# Nanobody variants against a carrier domain-containing protein

The target was a carrier domain-containing protein from Gammaproteobacteria.

Target sequence: MVTSIEQTLLDMLRKHINDGRMLAVDTDFVSGLGLESIQVMEFIMEVEEQFDIAIDLDTLSNVRSVDGLAAVVAKATGGVS

Starting nanobody, numbered sequentially along the chain: QVQLVESGGGLVQPGGSLRLSCAASGSIGGFNYMGWYRQAPGEQRESVASMSYDGLAFYADSVKGRFTISRDNAKNTVALQMNSLKPEDTAVYYCHARRTSGGRARNYWGQGTQVTVSS

A model of the two together, with the target as the first chain:
């Protein structure tokens, strides 16, 4: 089941990858999708703006796919009270 | 107020080199990213190179191997060494800095410096 955050990220990613291929939440941005490292960095910046969040550098170094990024976004937007 | 001031642009022959520099003023803290974007006439602005505070460098494939980004966190400066320049590198180059604090991301832009590569 794709989460709401995951679907939003897939929709945003589709704007960068518009060749008709299926996008999965677990596909590595670089090795699987062929994105340049700077494109991944820019995508993450777009995500920060979309969700009005800040992703710290330690967390960012472990983000490789939509599902990993969605987990970070969920933590940052949902909070832990 | 944060101000970004670029320098080092100019006219150069193909195969030549230029070094762009950018200094940020009016900020006490550092920036999560500092880097360079460029825009040629009639085209969209595109990212060229960026460097994280921790020194991780990111490059567009079109410049990888020819351009080298560096930064000095103590001075809040970023530089772009541009070697083996080609006519397609002709553009206005913009310094960019991004700071993430208080749960908000803020982007800062310089006014741009012209780089022209012409035979």
């Amino acid at each position: 089941m794709v989460t709401s955050i995951e679907q939003t990220l897939l929709d945003m990613l589709r704007k960068h990858i518009n060749d008709g291929r299926m996008l999965a939440v677990d596909t590595d941005f670089v090795s699987g999708l062929g994105l340049e490292s700077i494109q991944v960095m820019e995508f993450i910046m777009e995500v920060e703006e979309q969700f009005d969040i800040a992703i710290d550098l330690d967390t960012l170094s472990n983000v490789r796919s939509v599902d990993g990024l969605a987990a970070v976004v969920a933590k940052a937007t949902g909070g832990v009270s | 107020q944060v101000q970004l001031v670029e320098s080092g642009g100019g006219l150069v022959q193909p195969g030549g080199s230029l070094r762009l520099s950018c200094a940020a003023s009016g900020s006490i803290g550092g920036f999560n990213y500092m880097g360079w974007y460029r825009q040629a006439p009639g085209e969209q602005r595109e990212s060229v190179a960026s460097m994280s505070y921790d020194g991780l460098a990111f490059y567009a494939d079109s410049v990888k191997g020819r351009f080298t980004i560096s930064r000095d966190n103590a001075k809040n400066t970023v530089a772009l060494q541009m070697n083996s320049l080609k006519p397609e590198d002709t553009a206005v180059y913009y310094c960019h800095a991004r700071r993430t604090s208080g749960g908000r991301a803020r982007n800062y832009w310089g006014q741009g410096t012209q780089v022209t590569v012409s035979s």

All structures and effects on binding were computed predictions, and none was measured.

## 1. p.Asn107Leu

The binder received p.Asn107Leu in CDR3, and the predicted outcome was a decline in binding from the starting design, the initial reference. Asn107 had formed a hydrogen bond with target Glu49, which a leucine side chain cannot make. That loss may have mattered, but the variant could not be placed reliably on the target.

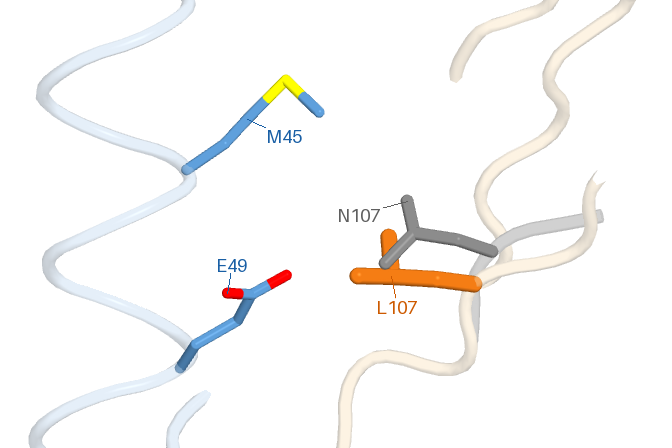
Binder p.Asn107Leu near target Met45 and Glu49, with the old side chain gray, the new one orange and target residues blue. These views use one predicted model apiece and draw its polar contacts as dashes; the discussion ignores those that don't recur across predictions.

## 2. p.Tyr33Lys, p.Asn107Thr

Carrying p.Tyr33Lys and p.Asn107Thr, the modelled complex appeared less stable than the reference. In CDR1, Tyr33 had rested against target Met41, Met45 and Leu60, a hydrophobic patch probably ill suited to charged lysine. Threonine may also have missed target Glu49. The new contacts were uncertain, and the two effects could not be separated.

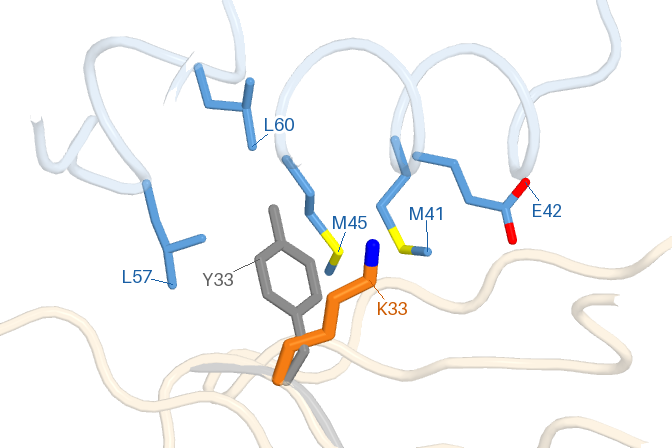
Binder p.Tyr33Lys, superimposed on the reference pose, with target Met41, Met45 and Leu60.

## 3. p.Ser50Ala, p.Phe58Ser

With p.Ser50Ala and p.Phe58Ser in CDR2, the binder was expected to bind less avidly. Ser50 had touched target Met41, while Phe58 had covered target Ser37, Ile38 and Met41. No dependable pose emerged, although exchanging a large ring for a small polar group plausibly left that surface exposed.

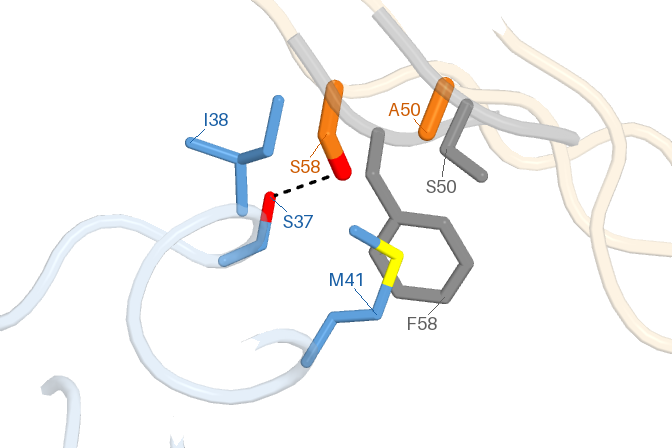
Binder p.Phe58Ser and p.Ser50Ala with target Ser37, Ile38 and Met41.

## 4. p.Ser52Asp, p.Arg98Phe

The predicted grip of the variant with p.Ser52Asp and p.Arg98Phe loosened. In CDR3, Arg98 had formed salt bridges with target Glu48 and Glu49, lain against target Met45 and hydrogen-bonded to its backbone. Phenylalanine could offer only the packing, while aspartate put a charge where Ser52 of CDR2 had met target Leu57. Either could have hurt, and the new arrangement remained unresolved.

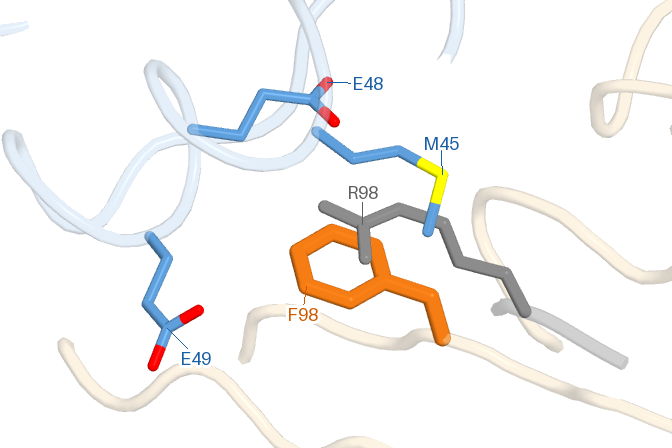
Binder p.Arg98Phe with target Met45, Glu48 and Glu49.

## 5. p.Tyr53Phe, p.Arg98Ser, p.Gly103His, p.Arg104Ile

When p.Tyr53Phe, p.Arg98Ser, p.Gly103His and p.Arg104Ile were made, predicted binding went down. Tyr53 in CDR2 had only grazed target Leu57, and Gly103 and Arg104 in CDR3 had brushed the target loop from Asp52 to Ala54. Binder Arg98 had the most contacts to lose, but without a trustworthy model the decline could not be assigned to it.

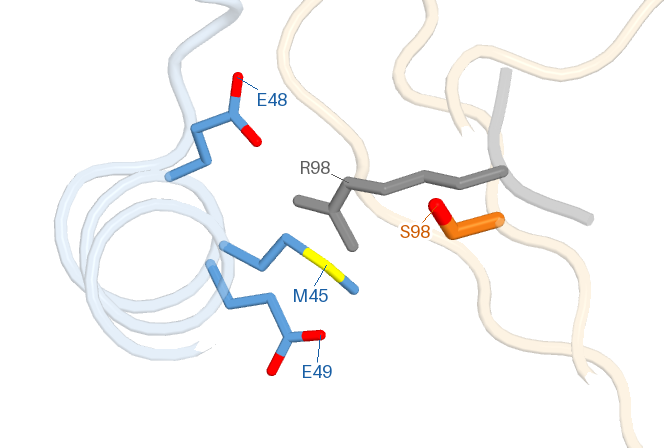
Binder p.Arg98Ser with target Met45, Glu48 and Glu49.

## 6. p.Ser50Thr, p.Tyr59Thr, p.Arg98Lys, p.Gly103Leu

The binder received p.Ser50Thr, p.Tyr59Thr, p.Arg98Lys and p.Gly103Leu, and the computed outcome was a decline. Ser50 had contacted target Met41, whereas Tyr59 of CDR2 and Gly103 had hardly reached the target. Lysine kept the charge of binder Arg98 but lacked its branched guanidinium group, which can engage several partners at once. The pose was too uncertain to test that explanation.

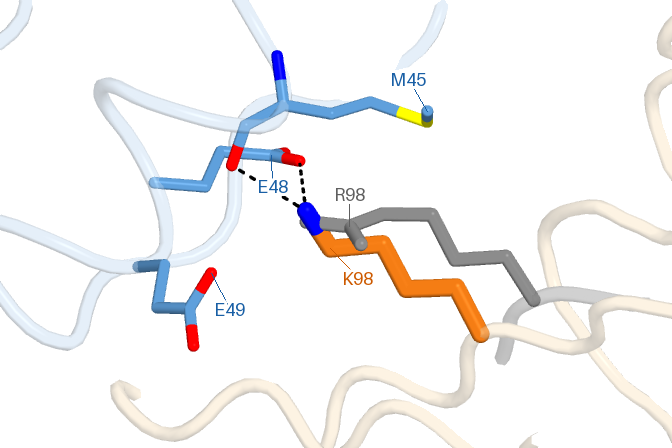
Binder p.Arg98Lys with target Met45, Glu48 and Glu49.

## 7. p.Ala105Arg, p.Asn107Gln

Carrying p.Ala105Arg and p.Asn107Gln in CDR3, the predicted complex appeared less stable than the reference. Ala105 had sat just within reach of target Glu48, seemingly a good partner for arginine. The added bulk, or glutamine disturbing the hydrogen bond to target Glu49, may have outweighed any attraction, though the new contacts could not be established.

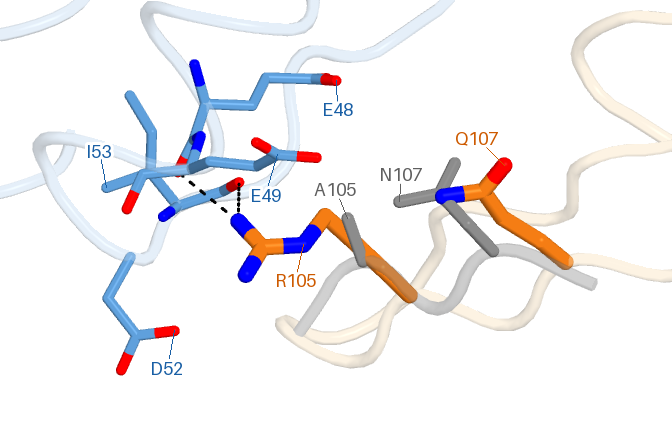
Binder p.Ala105Arg and p.Asn107Gln with target Glu48, Glu49, Asp52 and Ile53.

## 8. p.Ser50Tyr

With p.Ser50Tyr, the binder was expected to bind about as before, and the reference was kept. Ser50 had lain against target Met41, and aromatic rings often pair well with methionine. The tyrosine variant had no reliable placement, however, so contacts did not explain the neutral result.

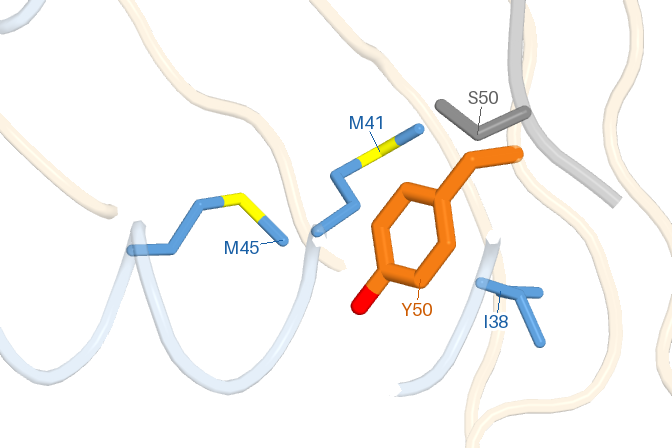
Binder p.Ser50Tyr with target Ile38, Met41 and Met45.

## 9. p.Arg98Met, p.Ala105Arg

The modelled grip of the variant with p.Arg98Met and p.Ala105Arg loosened. Methionine might have mimicked the packing of Arg98 against target Met45, but not its salt bridges to target Glu48 and Glu49. An arginine at binder position 105 evidently did not compensate, and where it lay was unclear.

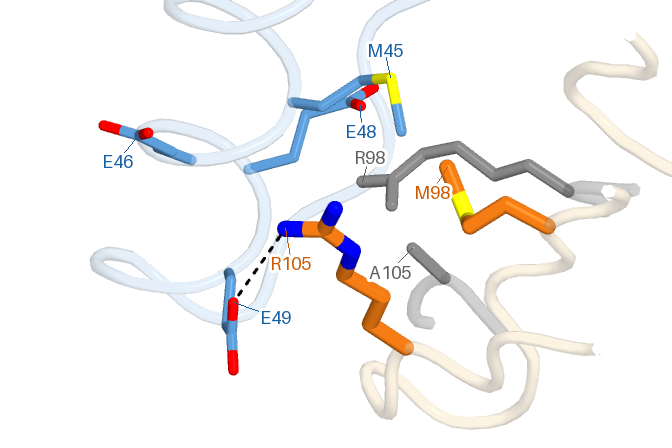
Binder p.Arg98Met and p.Ala105Arg with target Met45, Glu46, Glu48 and Glu49.

## 10. p.Tyr33Leu

When p.Tyr33Leu was made, predicted binding went up greatly, and this variant became the reference. Leucine kept the contacts with target Met41 and Met45 and gave up target Leu60. Binder Tyr37 now packed against target Glu42, binder His96 met target Met45, and binder Arg98 hydrogen-bonded to the backbone of target Ile55.

Meanwhile, binder Ser50, Ser52 and Phe58 lost contact with target Met41, Leu57 and Ser37, respectively. The smaller hydrophobic side chain probably let the nanobody settle into a better fit.

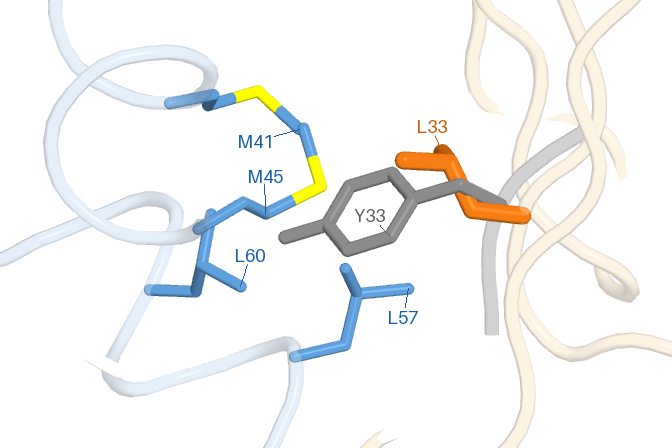
Binder p.Tyr33Leu with target Met41, Met45, Leu57 and Leu60.

## 11. p.Arg104Tyr, p.Ala105Trp

The binder received p.Arg104Tyr and p.Ala105Trp, and the predicted outcome was a steep decline. In the new reference, Arg104 had formed a salt bridge with target Asp52, and Ala105 had nestled against target Glu48. Tyrosine removed the charge and tryptophan may have crowded the site, but no credible pose was available to confirm either cause.

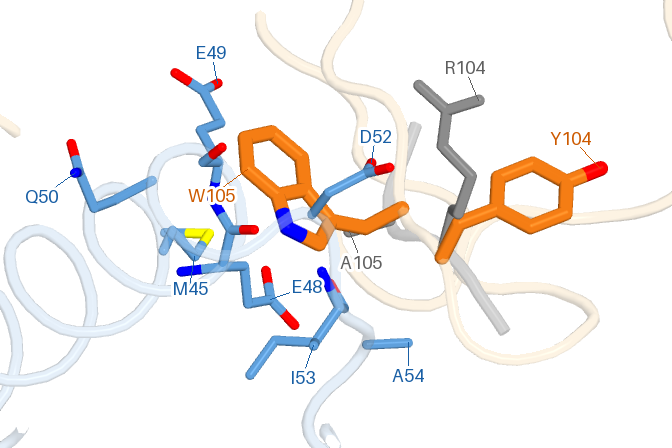
Binder p.Ala105Trp and p.Arg104Tyr, superimposed on the reference pose, with target Glu48, Asp52, Ile53 and Ala54.

## 12. p.Leu33Asp

Carrying p.Leu33Asp, the computed complex appeared far less stable than the reference. Leu33 had packed against target Met41 and Met45. Although the aspartate's position was uncertain, burying a carboxylate beside methionines would strip away its water without supplying a partner, a likely reason for the loss.

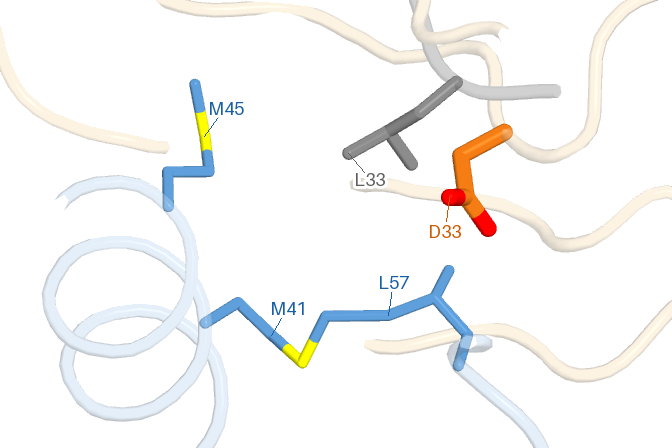
Binder p.Leu33Asp with target Met41, Met45 and Leu57.

## 13. p.Leu33Ile, p.Phe58Leu, p.Arg98Tyr, p.Thr100His

With p.Leu33Ile, p.Phe58Leu, p.Arg98Tyr and p.Thr100His, the binder was expected to bind less avidly. Unlike leucine, Ile33 made no lasting target contact, and Leu58 touched target Ser37 and Ile38 but lost target Met41. Tyr98 stayed on target Met45, traded the salt bridge with target Glu48 for a hydrogen bond, and lost the bond to target Ile55.

In CDR3, His100 kept threonine's contact with target Ala54 and hydrogen-bonded to target Glu48, while binder Gly103 lost its backbone bond to target Ala54. Together, the losses apparently outweighed the gains.

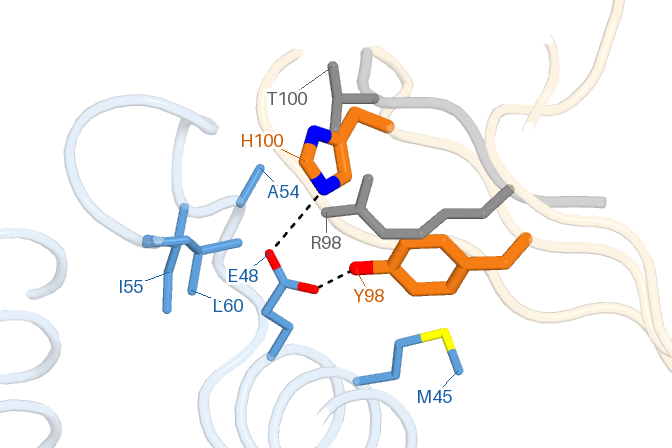
Binder p.Arg98Tyr and p.Thr100His with target Met45, Glu48, Ala54 and Ile55.

## 14. p.Asn32Asp, p.Asn107Phe

The predicted grip of the variant with p.Asn32Asp and p.Asn107Phe tightened, and both replacements were carried forward. In the reference, Asn107 had only skimmed target Met45 and Glu49, whereas phenylalanine packed against both and against target Glu48. The ring presumably suited the methionine and the glutamates' nonpolar stems.

Binder Ala105 also gained contact with target Ala54, and binder Arg106 formed a salt bridge with target Asp52. In CDR1, Asp32 grazed target Leu57 as asparagine had. The contacts changed most at position 107, but neither replacement was tested alone.

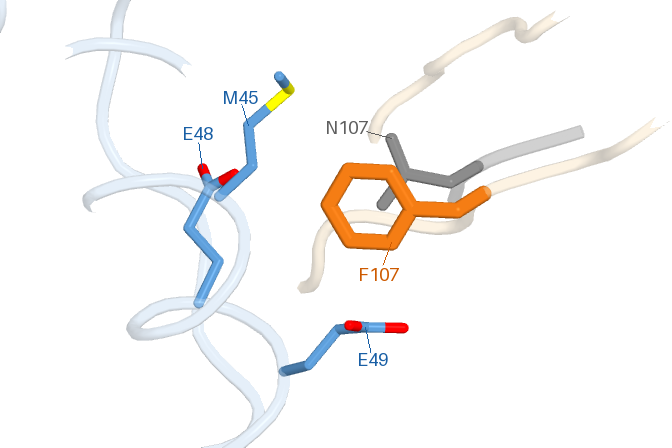
Binder p.Asn107Phe with target Met45, Glu48 and Glu49.

## 15. p.Ile28Ser

When p.Ile28Ser was made, predicted binding stayed about level, and the reference was unchanged. Neither side chain at this CDR1 position touched the target consistently, which fitted the result. A new contact between binder Phe58 and target Ser61 brought no evident benefit.

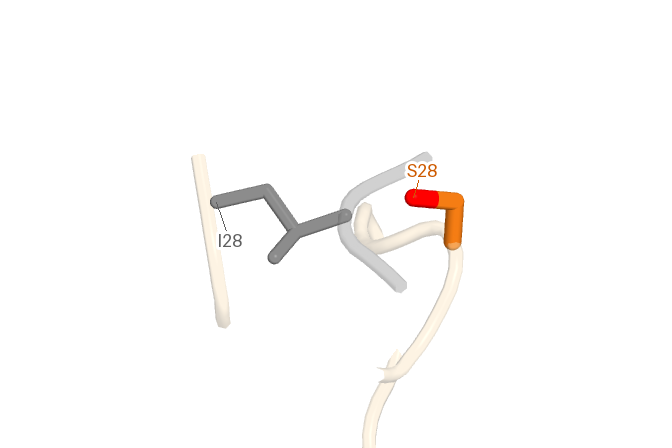
Binder p.Ile28Ser, with no target residue near enough to be drawn.

## 16. p.Ile28Ser, p.Gly29Leu, p.Phe58Leu, p.Thr100Val

The binder received p.Ile28Ser, p.Gly29Leu, p.Phe58Leu and p.Thr100Val, and the computed outcome was an improvement, so all four entered the reference. Leu58 kept phenylalanine's contacts with target Ile38 and Met41 and added target Ser37. Val100 rested on target Ala54 as threonine had, with a methyl in place of the hydroxyl perhaps suiting that nonpolar neighbour.

Binder positions 28 and 29 remained off the interface. Binder Asp32 now packed against target Leu57, and binder Gly103 lost its backbone hydrogen bond to target Ala54. Better packing was a plausible cause, but no single replacement could be credited.

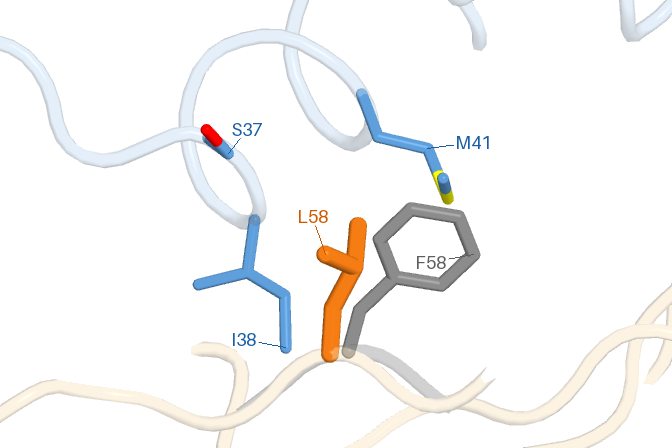
Binder p.Phe58Leu with target Ser37, Ile38 and Met41.

## 17. p.Leu33Ile, p.Arg98Lys, p.Arg104Ser, p.Phe107Ile

Carrying p.Leu33Ile, p.Arg98Lys, p.Arg104Ser and p.Phe107Ile, the modelled complex appeared far less stable than the reference. Ile33 left target Met45 and merely brushed target Met41 and Leu57. Lys98 retained target Met45 and the salt bridge to target Glu48, but lost the bond to target Ile55. Ser104 replaced the salt bridge to target Asp52 with hydrogen bonds, and Ile107 no longer reached target Glu48.

Binder Ser50 and Gly103 regained contacts with target Met41 and Ala54, respectively, while binder Asp32 lost its packing against target Leu57. Several small losses probably added up, although most of the replacements looked conservative.

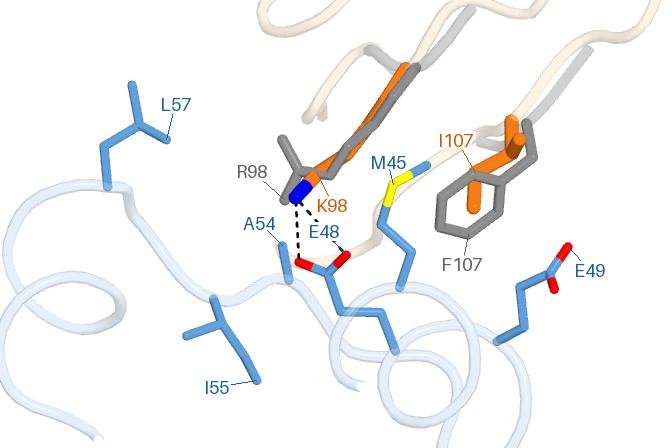
Binder p.Arg98Lys and p.Phe107Ile with target Met45, Glu48, Glu49 and Ile55.

## Final design and target preferences

Variant 16 was the best overall and was predicted to bind far better than the start. It carried p.Ile28Ser, p.Gly29Leu, p.Asn32Asp, p.Tyr33Leu, p.Phe58Leu, p.Thr100Val and p.Asn107Phe, and its interface was modelled with confidence.

Final sequence: QVQLVESGGGLVQPGGSLRLSCAASGSSLGFDLMGWYRQAPGEQRESVASMSYDGLALYADSVKGRFTISRDNAKNTVALQMNSLKPEDTAVYYCHARRVSGGRARFYWGQGTQVTVSS

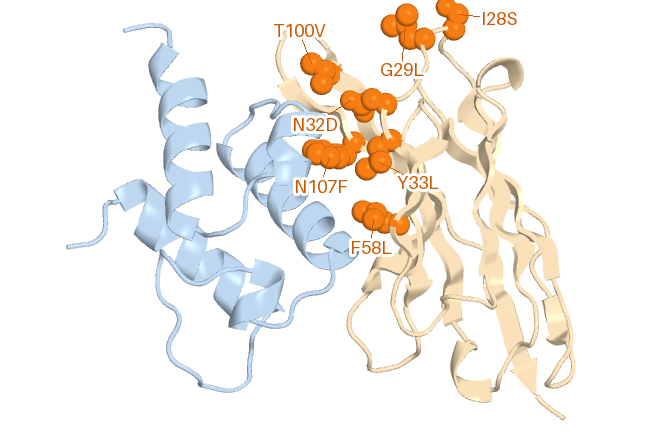
The whole final complex, with the target pale blue, the binder pale orange and side chains that differ from the start as orange spheres.

The predictions favored hydrophobic cover for target Ile38, Met41 and Met45. The clearest preference was leucine at binder position 33, accompanied by Leu58 and Phe107, with Val100 on target Ala54; those three were supported only in combinations. Binder Tyr37, Ser47, Asp61 and His96 also made contacts but were never varied.

Beside this patch, the predictions favored arginine at binder positions 98 and 104, facing target Glu48 and Asp52, and a small residue at 105. They argued against a charge or isoleucine at binder position 33, bulk at 105, and replacing either arginine, even with lysine at 98. Of these unfavorable changes, only aspartate at 33 was tested alone.